# Antibody substitutions against a large polyvalent protein associated domain

The target is the large polyvalent protein associated domain-containing protein from Pseudomonadota.

Target sequence: MSSIGIIFRENRQLKELPEDWIPTPLGTRQKVCEIVGDIMRTVPSGRLALTVTVEGEDESLDPRTISVSGVWGDAEMMVIRALCLAFDGRFYDAETAEFIEL

Starting antibody Fv, numbered sequentially along each chain: VH: EVQLVQSGAEVKKPGESLKISCKGSGYTFNDFDVGWVRQMPGKGLEWMGDIWLISDYTTYSEKFKVQVTISADKSISTAYLQWSSLKASDTAMYYCARVYDDENGNIYNVMGYWGQGTLVTVSS VL: DIVMTQTPLSLSVTPGQPASISCRSSQSQLSKIFASFIHWYLQKPGQSPQLLIYKYSNRASGVPDRFSGSGSGTDFTLKISRVEAEDVGVYYCSQNLKNPATFGQGTKVEIK

Every structure and every effect on binding here is a computed prediction rather than a measurement.

## CDR-H2 and CDR-L2

Design 1. VH S55, in CDR-H2, only grazes target A49. What is the binding outcome of VH S55K?

Prediction: Improved binding. The lysine packs against target L48 and A49 and hydrogen-bonds to the backbone of L48. Its length probably lets it reach a loop that serine can hardly touch. This design becomes the running best.

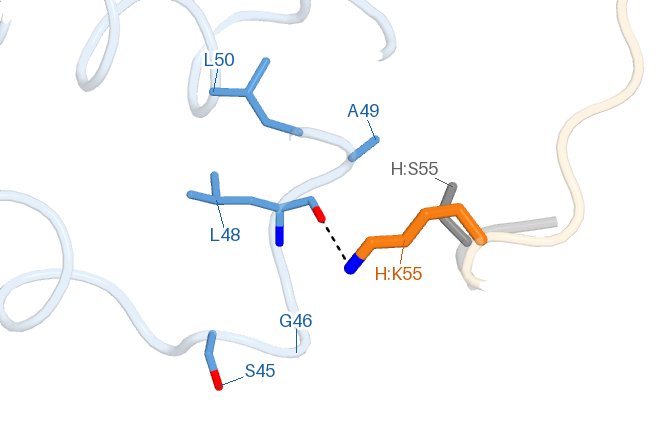
VH S55K, with the old side chain in gray, the new one in orange, and target S45, G46, L48, A49 and L50 in blue. The close-ups each come from a single predicted structure, whose polar contacts are dashed; the text follows the consensus of the predictions, so the two can differ.

Design 2. VL K55, in CDR-L2, rests against target E57 and forms a salt bridge with it. Does VL K55N improve complementarity at the interface?

Prediction: No, binding worsens. The asparagine finds no lasting contact and the pose shifts. VL F34 gains packing against target I6 and Y92, but VH I107 leaves target T53, S67 and V68. A shorter, neutral side chain cannot replace the charge pair, which may have helped hold the binder in position. VL K55 stays.

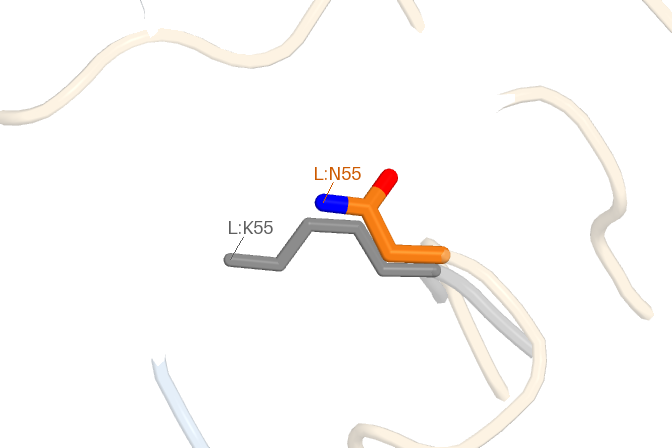
VL K55N, with the earlier binder superimposed on the new pose.

## CDR-L1, CDR-L3 and the VH loops

Design 3. VH K55 contacts target L48 and A49, while VL L30, in CDR-L1, sits against target F8, L14, W21 and Y92. Does VH K55I + VL L30Q reduce binding?

Prediction: Yes, it reduces it sharply. No reliable pose emerges, so the new contacts are unknown. Isoleucine's side chain cannot donate the lysine's hydrogen bond, and glutamine brings a polar amide to a hydrophobic, largely aromatic patch. Either could be responsible, and neither is kept.

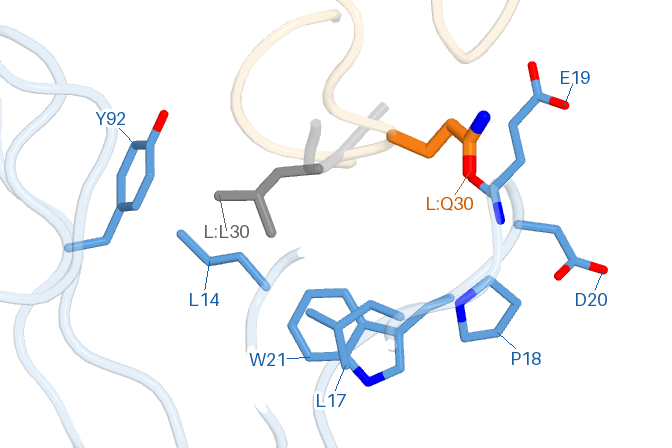
VL L30Q superimposed on the earlier design's pose, with target residues including L14, L17, W21 and Y92.

Design 4. In CDR-L3, VL N96 lightly touches target M1 and I4, and VL N99 brushes target M1 and E95. How does VL N96W + VL N99W rate as a modification?

Prediction: Very harmful to binding, most likely. The binder can no longer be placed with confidence. Two bulky indole rings may be more than the space beside the target's N-terminus can hold, although their effects cannot be separated. The running best is unchanged.

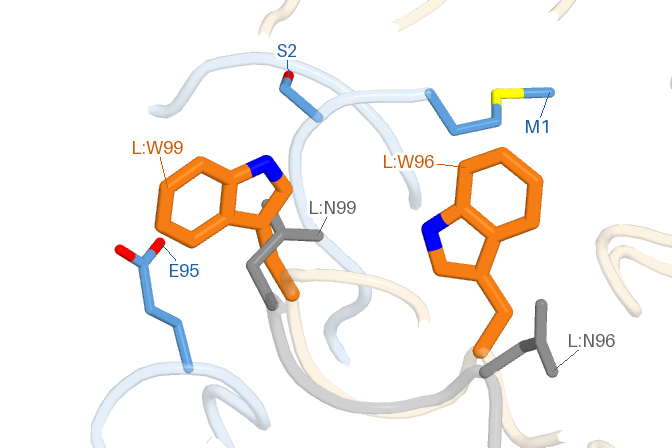
VL N96W + VL N99W, with target M1, S2 and E95.

Design 5. VH I107, in CDR-H3, lies across target T51, T53, S67, V68 and S69, a surface made mostly of strands. VL L30 occupies the patch around target W21. Would swapping in VH I107L + VL L30M be an upgrade?

Prediction: No, a large downgrade for binding, with a pose too uncertain to show contacts. Both substitutions remain hydrophobic, which points to shape as the problem: leucine moves the side chain's branch point, and methionine is longer and unbranched. The cost could lie at either site, and the pair is dropped.

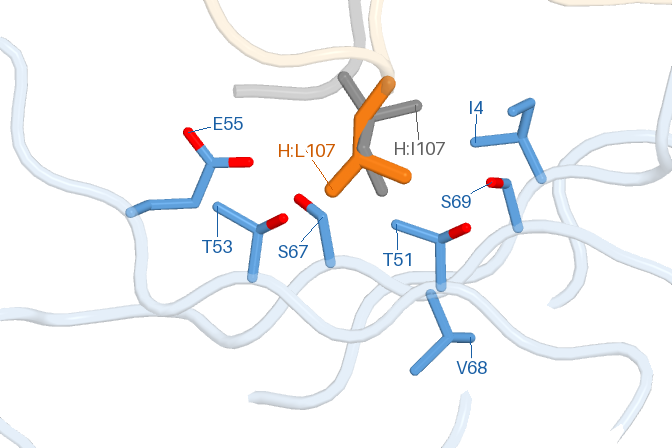
VH I107L, with target I4, T51, T53, E55, S67, V68 and S69.

Design 6. VH K55 packs against target L48 and A49 and bonds to the L48 backbone, while VL N99 just reaches target M1 and E95. What is the binding outcome of VH K55N + VL N99V?

Prediction: Severely impaired binding, without a dependable pose. Asparagine may be too short to stand in for lysine, and valine removes a polar group near the target's N-terminus. Both designs that replace VH K55 fare badly, which suggests that it matters, though each carries a second substitution. Design 1 remains the running best.

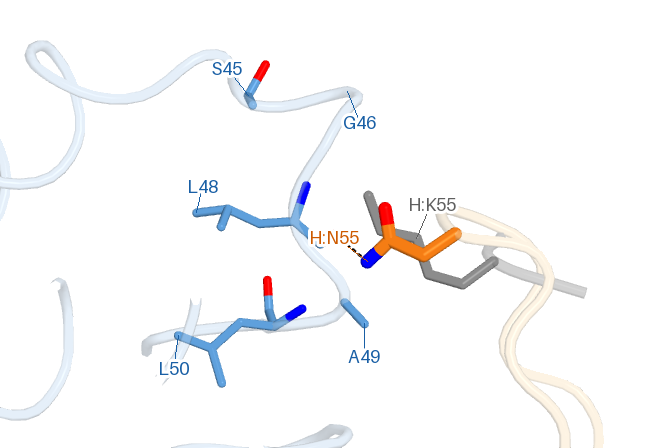
VH K55N, with target S45, G46, L48, A49 and L50.

## CDR-H3 and the surrounding loops

Design 7. VH N30, in CDR-H1, has no stable contact with the target, and the backbone of VH G105, in CDR-H3, hydrogen-bonds to target T53. Does VH N30T + VH G105N improve complementarity?

Prediction: Yes, binding improves. VH T30 likewise makes no stable contact, and VH N105 gives up the hydrogen bond for a glancing touch on target E57. VH I107 also loses its packing against target T51. These contacts do not explain the gain, and neither substitution can be credited alone. Both enter the running best.

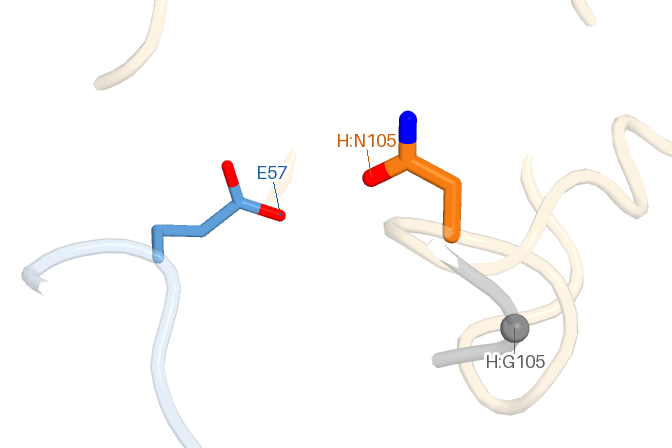
VH G105N beside target E57, with the earlier binder superimposed on the new pose.

Design 8. VH Y57, in CDR-H2, leans on target V71, and VL L30 still meets target F8, L14, W21 and Y92. Does VH Y57N + VL L30Q reduce binding?

Prediction: Yes, it reduces it greatly, and no trustworthy pose remains. Each substitution replaces a hydrophobic packing surface with an amide. VL L30Q also featured in design 3, so it is a reasonable suspect, but losing the tyrosine ring could matter too. Neither is carried forward.

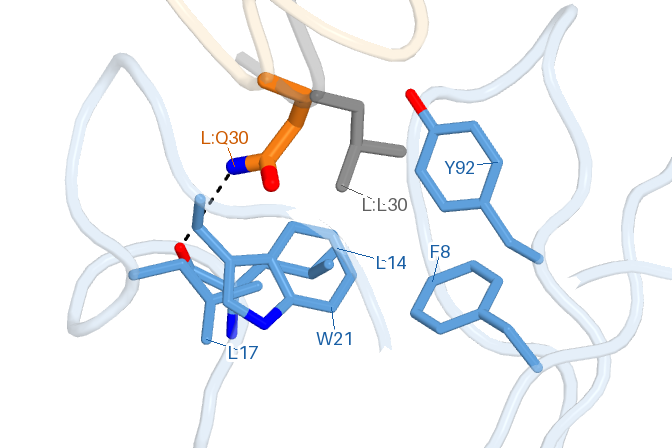
VL L30Q, with target F8, L14, L17, W21 and Y92.

Design 9. VH I107 now packs against target S67, V68 and S69. How does VH I107L rate on its own?

Prediction: Harmful to binding, most likely. The leucine holds no consistent contact, and the salt bridge between VL K55 and target E57 disappears as well. Because the two residues are isomers, isoleucine's branch next to the backbone probably suits this surface or the loop's shape better. This may account for part of the loss in design 5. Design 7 remains the running best.

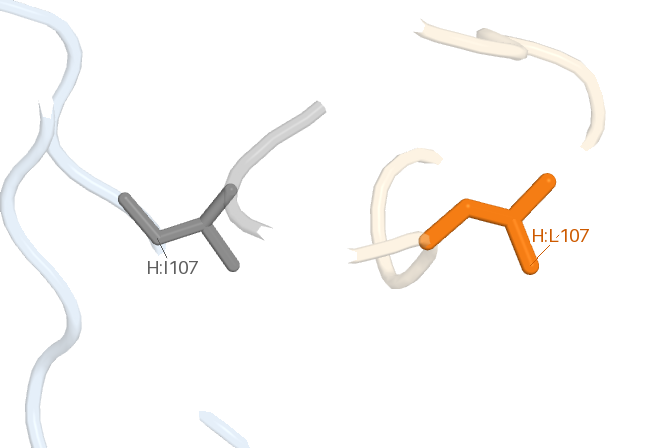
VH I107L, with the earlier binder superimposed on the new pose.

## The target's N-terminus and the wider interface

Design 10. VH D50, in CDR-H2, packs against target M1 and hydrogen-bonds to its backbone, while VL N96 skims target M1 and I4. Would swapping in VH D50I + VL N96T be an upgrade?

Prediction: Yes, an upgrade for binding. VH I50 has no steady partner and VL T96 only grazes target I4, but the pose shifts. VH W52 moves from target A49 to V71, VH K55 forms a salt bridge with target E76, and VH Y108 gains packing against target S3. Meanwhile VH I107 leaves target S67 and S69. The benefit seems to come from this rearrangement more than from contacts made by either new side chain. The pair joins the running best.

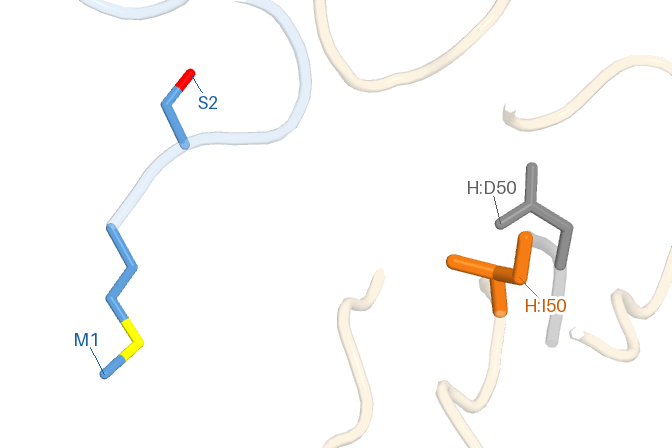
VH D50I, with target M1 and S2.

Design 11. VH Y108, in CDR-H3, hydrogen-bonds to target S3 and packs against S3, I4 and S69. VL S57, in CDR-L2, just reaches target E57. What is the binding outcome of VH Y108L + VL S57T?

Prediction: Impaired binding. The leucine packs against target S2, I4 and S69 but makes no hydrogen bond, while VL T57 keeps the faint contact with target E57. The missing bond is a plausible cause, though the threonine may contribute. Design 10 remains the running best.

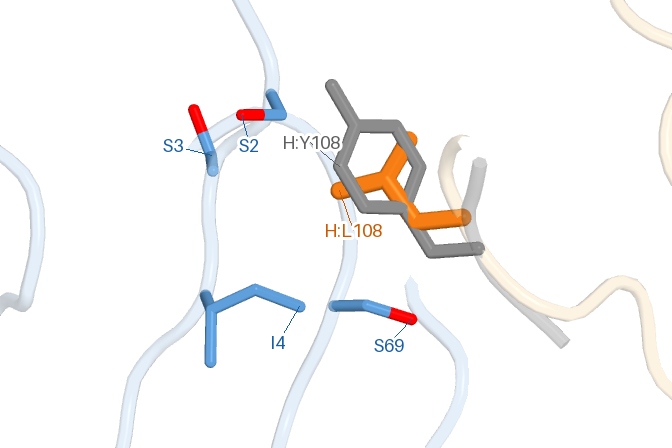
VH Y108L, with target S2, S3, I4 and S69.

Design 12. VH W52, in CDR-H2, rests on target G70 and V71, and VH M111, in CDR-H3, has no lasting target contact. Does VH W52N + VH M111F improve complementarity?

Prediction: Yes, binding improves. Neither new residue engages the target steadily, but hydrogen bonds appear elsewhere: VH T59 bonds to the side chain and backbone of target S2, and VH Y108 also bonds to that residue's backbone. Removing the bulky tryptophan may let the target's N-terminus settle in, or the phenylalanine may adjust CDR-H3 from its base. Both substitutions pass into the running best.

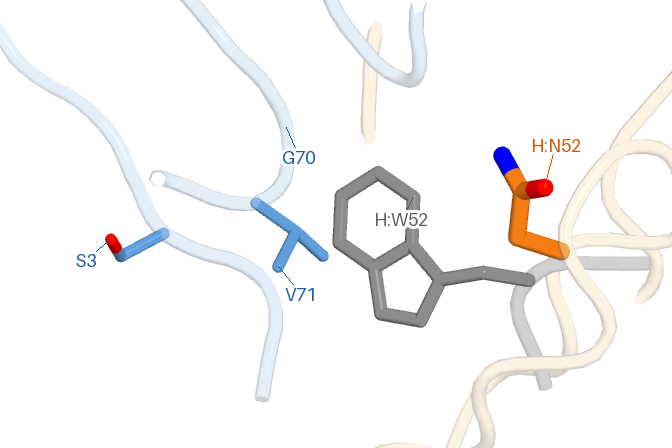
VH W52N, with target S3, G70 and V71.

Design 13. VH Y108 now hydrogen-bonds to target S2 and packs against S2, I4 and S69. VL L97, in CDR-L3, sits against target A94. Does VH Y108L + VL L97G reduce binding?

Prediction: Yes, it reduces it. VH L108 keeps only target I4, and VL G97 scarcely reaches target I4 and A94. In the shifted pose, VH N52 and VH Y57 bond to target T51, and VH K55 to the backbone of target L50. However, VH K55 loses target A49, VH Y57 loses target V71, and VH T59 loses its bond to the target S2 backbone. The new bonds apparently do not make up for what is lost, and design 12 remains the running best.

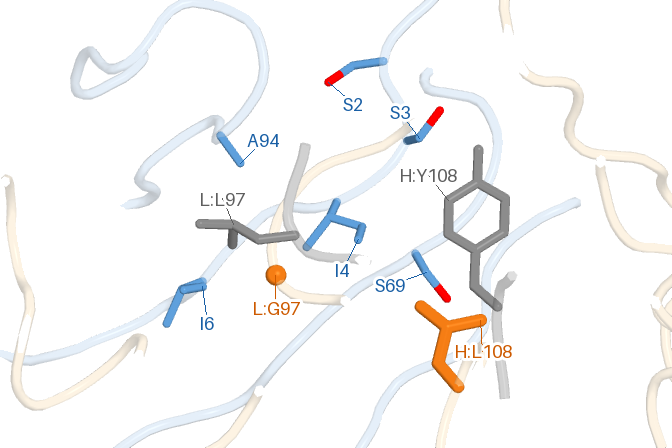
VH Y108L + VL L97G, with target S2, S3, I4, I6, S69 and A94.

Design 14. VL K32, in CDR-L1, lies against target I22, and VL S57 brushes target E57. How does VL K32F + VL S57N rate as a modification?

Prediction: Harmful to binding, most likely. The phenylalanine keeps target I22 and adds P23 and R64, while VL N57 still only brushes target E57. Next door, VL I33 loses target P23, and VL F34 loses target I6 and Y92. The ring may win its contacts by displacing its neighbours. Neither substitution is kept.

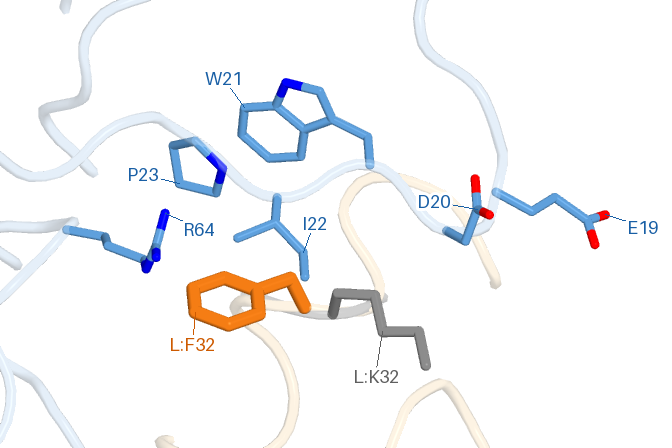
VL K32F, with target E19, D20, W21, I22, P23 and R64.

Design 15. VH I50 lightly touches target S2, while VH Y108 bonds to target S2 and packs against S2, I4 and S69. Would swapping in VH I50T + VH Y108L be an upgrade?

Prediction: No, more of a wash for binding. VH T50 makes no stable contact, and VH L108 retains the packing without the hydrogen bonds. VH Y57 gains a bond to target S2 and VH K55 packs against target R47, while VH T59 loses its bond to the target S2 side chain and VL K55 loses a salt bridge with target E55. Gains and losses may cancel, so the cost of VH Y108L seems to depend on what accompanies it. The running best stands.

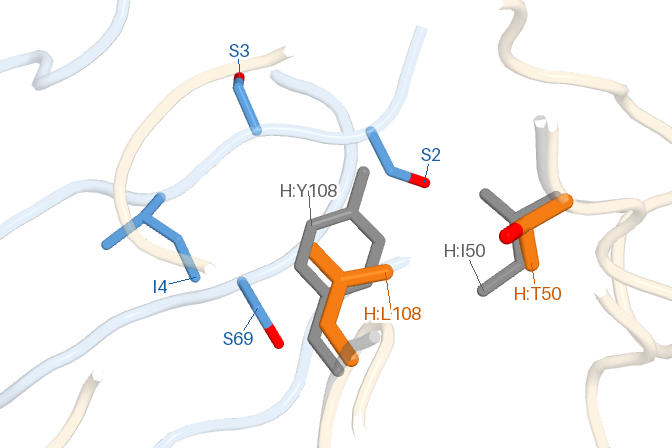
VH I50T + VH Y108L, with target S2, S3, I4 and S69.

## The whole interface

Design 12 is the best overall, with predicted binding far better than the start and a confidently modelled interface. It carries VH N30T + D50I + W52N + S55K + G105N + M111F, together with VL N96T.

Final sequence: VH: EVQLVQSGAEVKKPGESLKISCKGSGYTFTDFDVGWVRQMPGKGLEWMGIINLIKDYTTYSEKFKVQVTISADKSISTAYLQWSSLKASDTAMYYCARVYDDENNNIYNVFGYWGQGTLVTVSS VL: DIVMTQTPLSLSVTPGQPASISCRSSQSQLSKIFASFIHWYLQKPGQSPQLLIYKYSNRASGVPDRFSGSGSGTDFTLKISRVEAEDVGVYYCSQTLKNPATFGQGTKVEIK

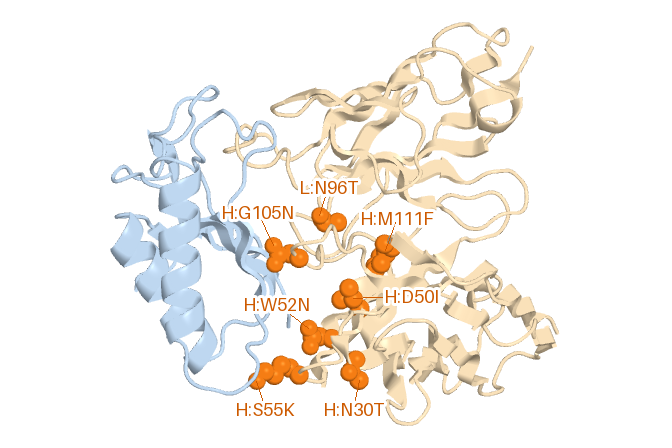
The final complex, with the target in pale blue, the binder in pale orange, and side chains that differ from the start as orange spheres.

What does this target want from a binder?

On VL, the predictions favor hydrophobic side chains that fit the target's aromatic patch. VL L30, I33, F34 and F37 together cover target I4, I6, F8, L14, W21 and Y92, while VL L97 meets target A94. They also favor a long, positive side chain at VL 55, facing target E55 or E57.

On VH, they favor lysine at position 55, which reaches the backbone of the target loop around R47 and A49, with the ring of VH Y57 alongside on target A49 and V71. At the N-terminus, target S2 is held by hydrogen bonds with VH T59, VH Y108 and VL N99. Tyrosine is the safer choice at VH 108, although leucine is tolerated in one pairing. Isoleucine is preferred over leucine at VH 107, at least in the earlier pose.

The predictions argue against removing the charge at VL 55. Less certainly, since these changes come in pairs, they also disfavor a polar residue at VL 30, tryptophans at VL 96 and 99, and phenylalanine at VL 32. Several favored designs give up direct contacts at the substituted sites, so each substitution is best judged by what it does to the whole interface.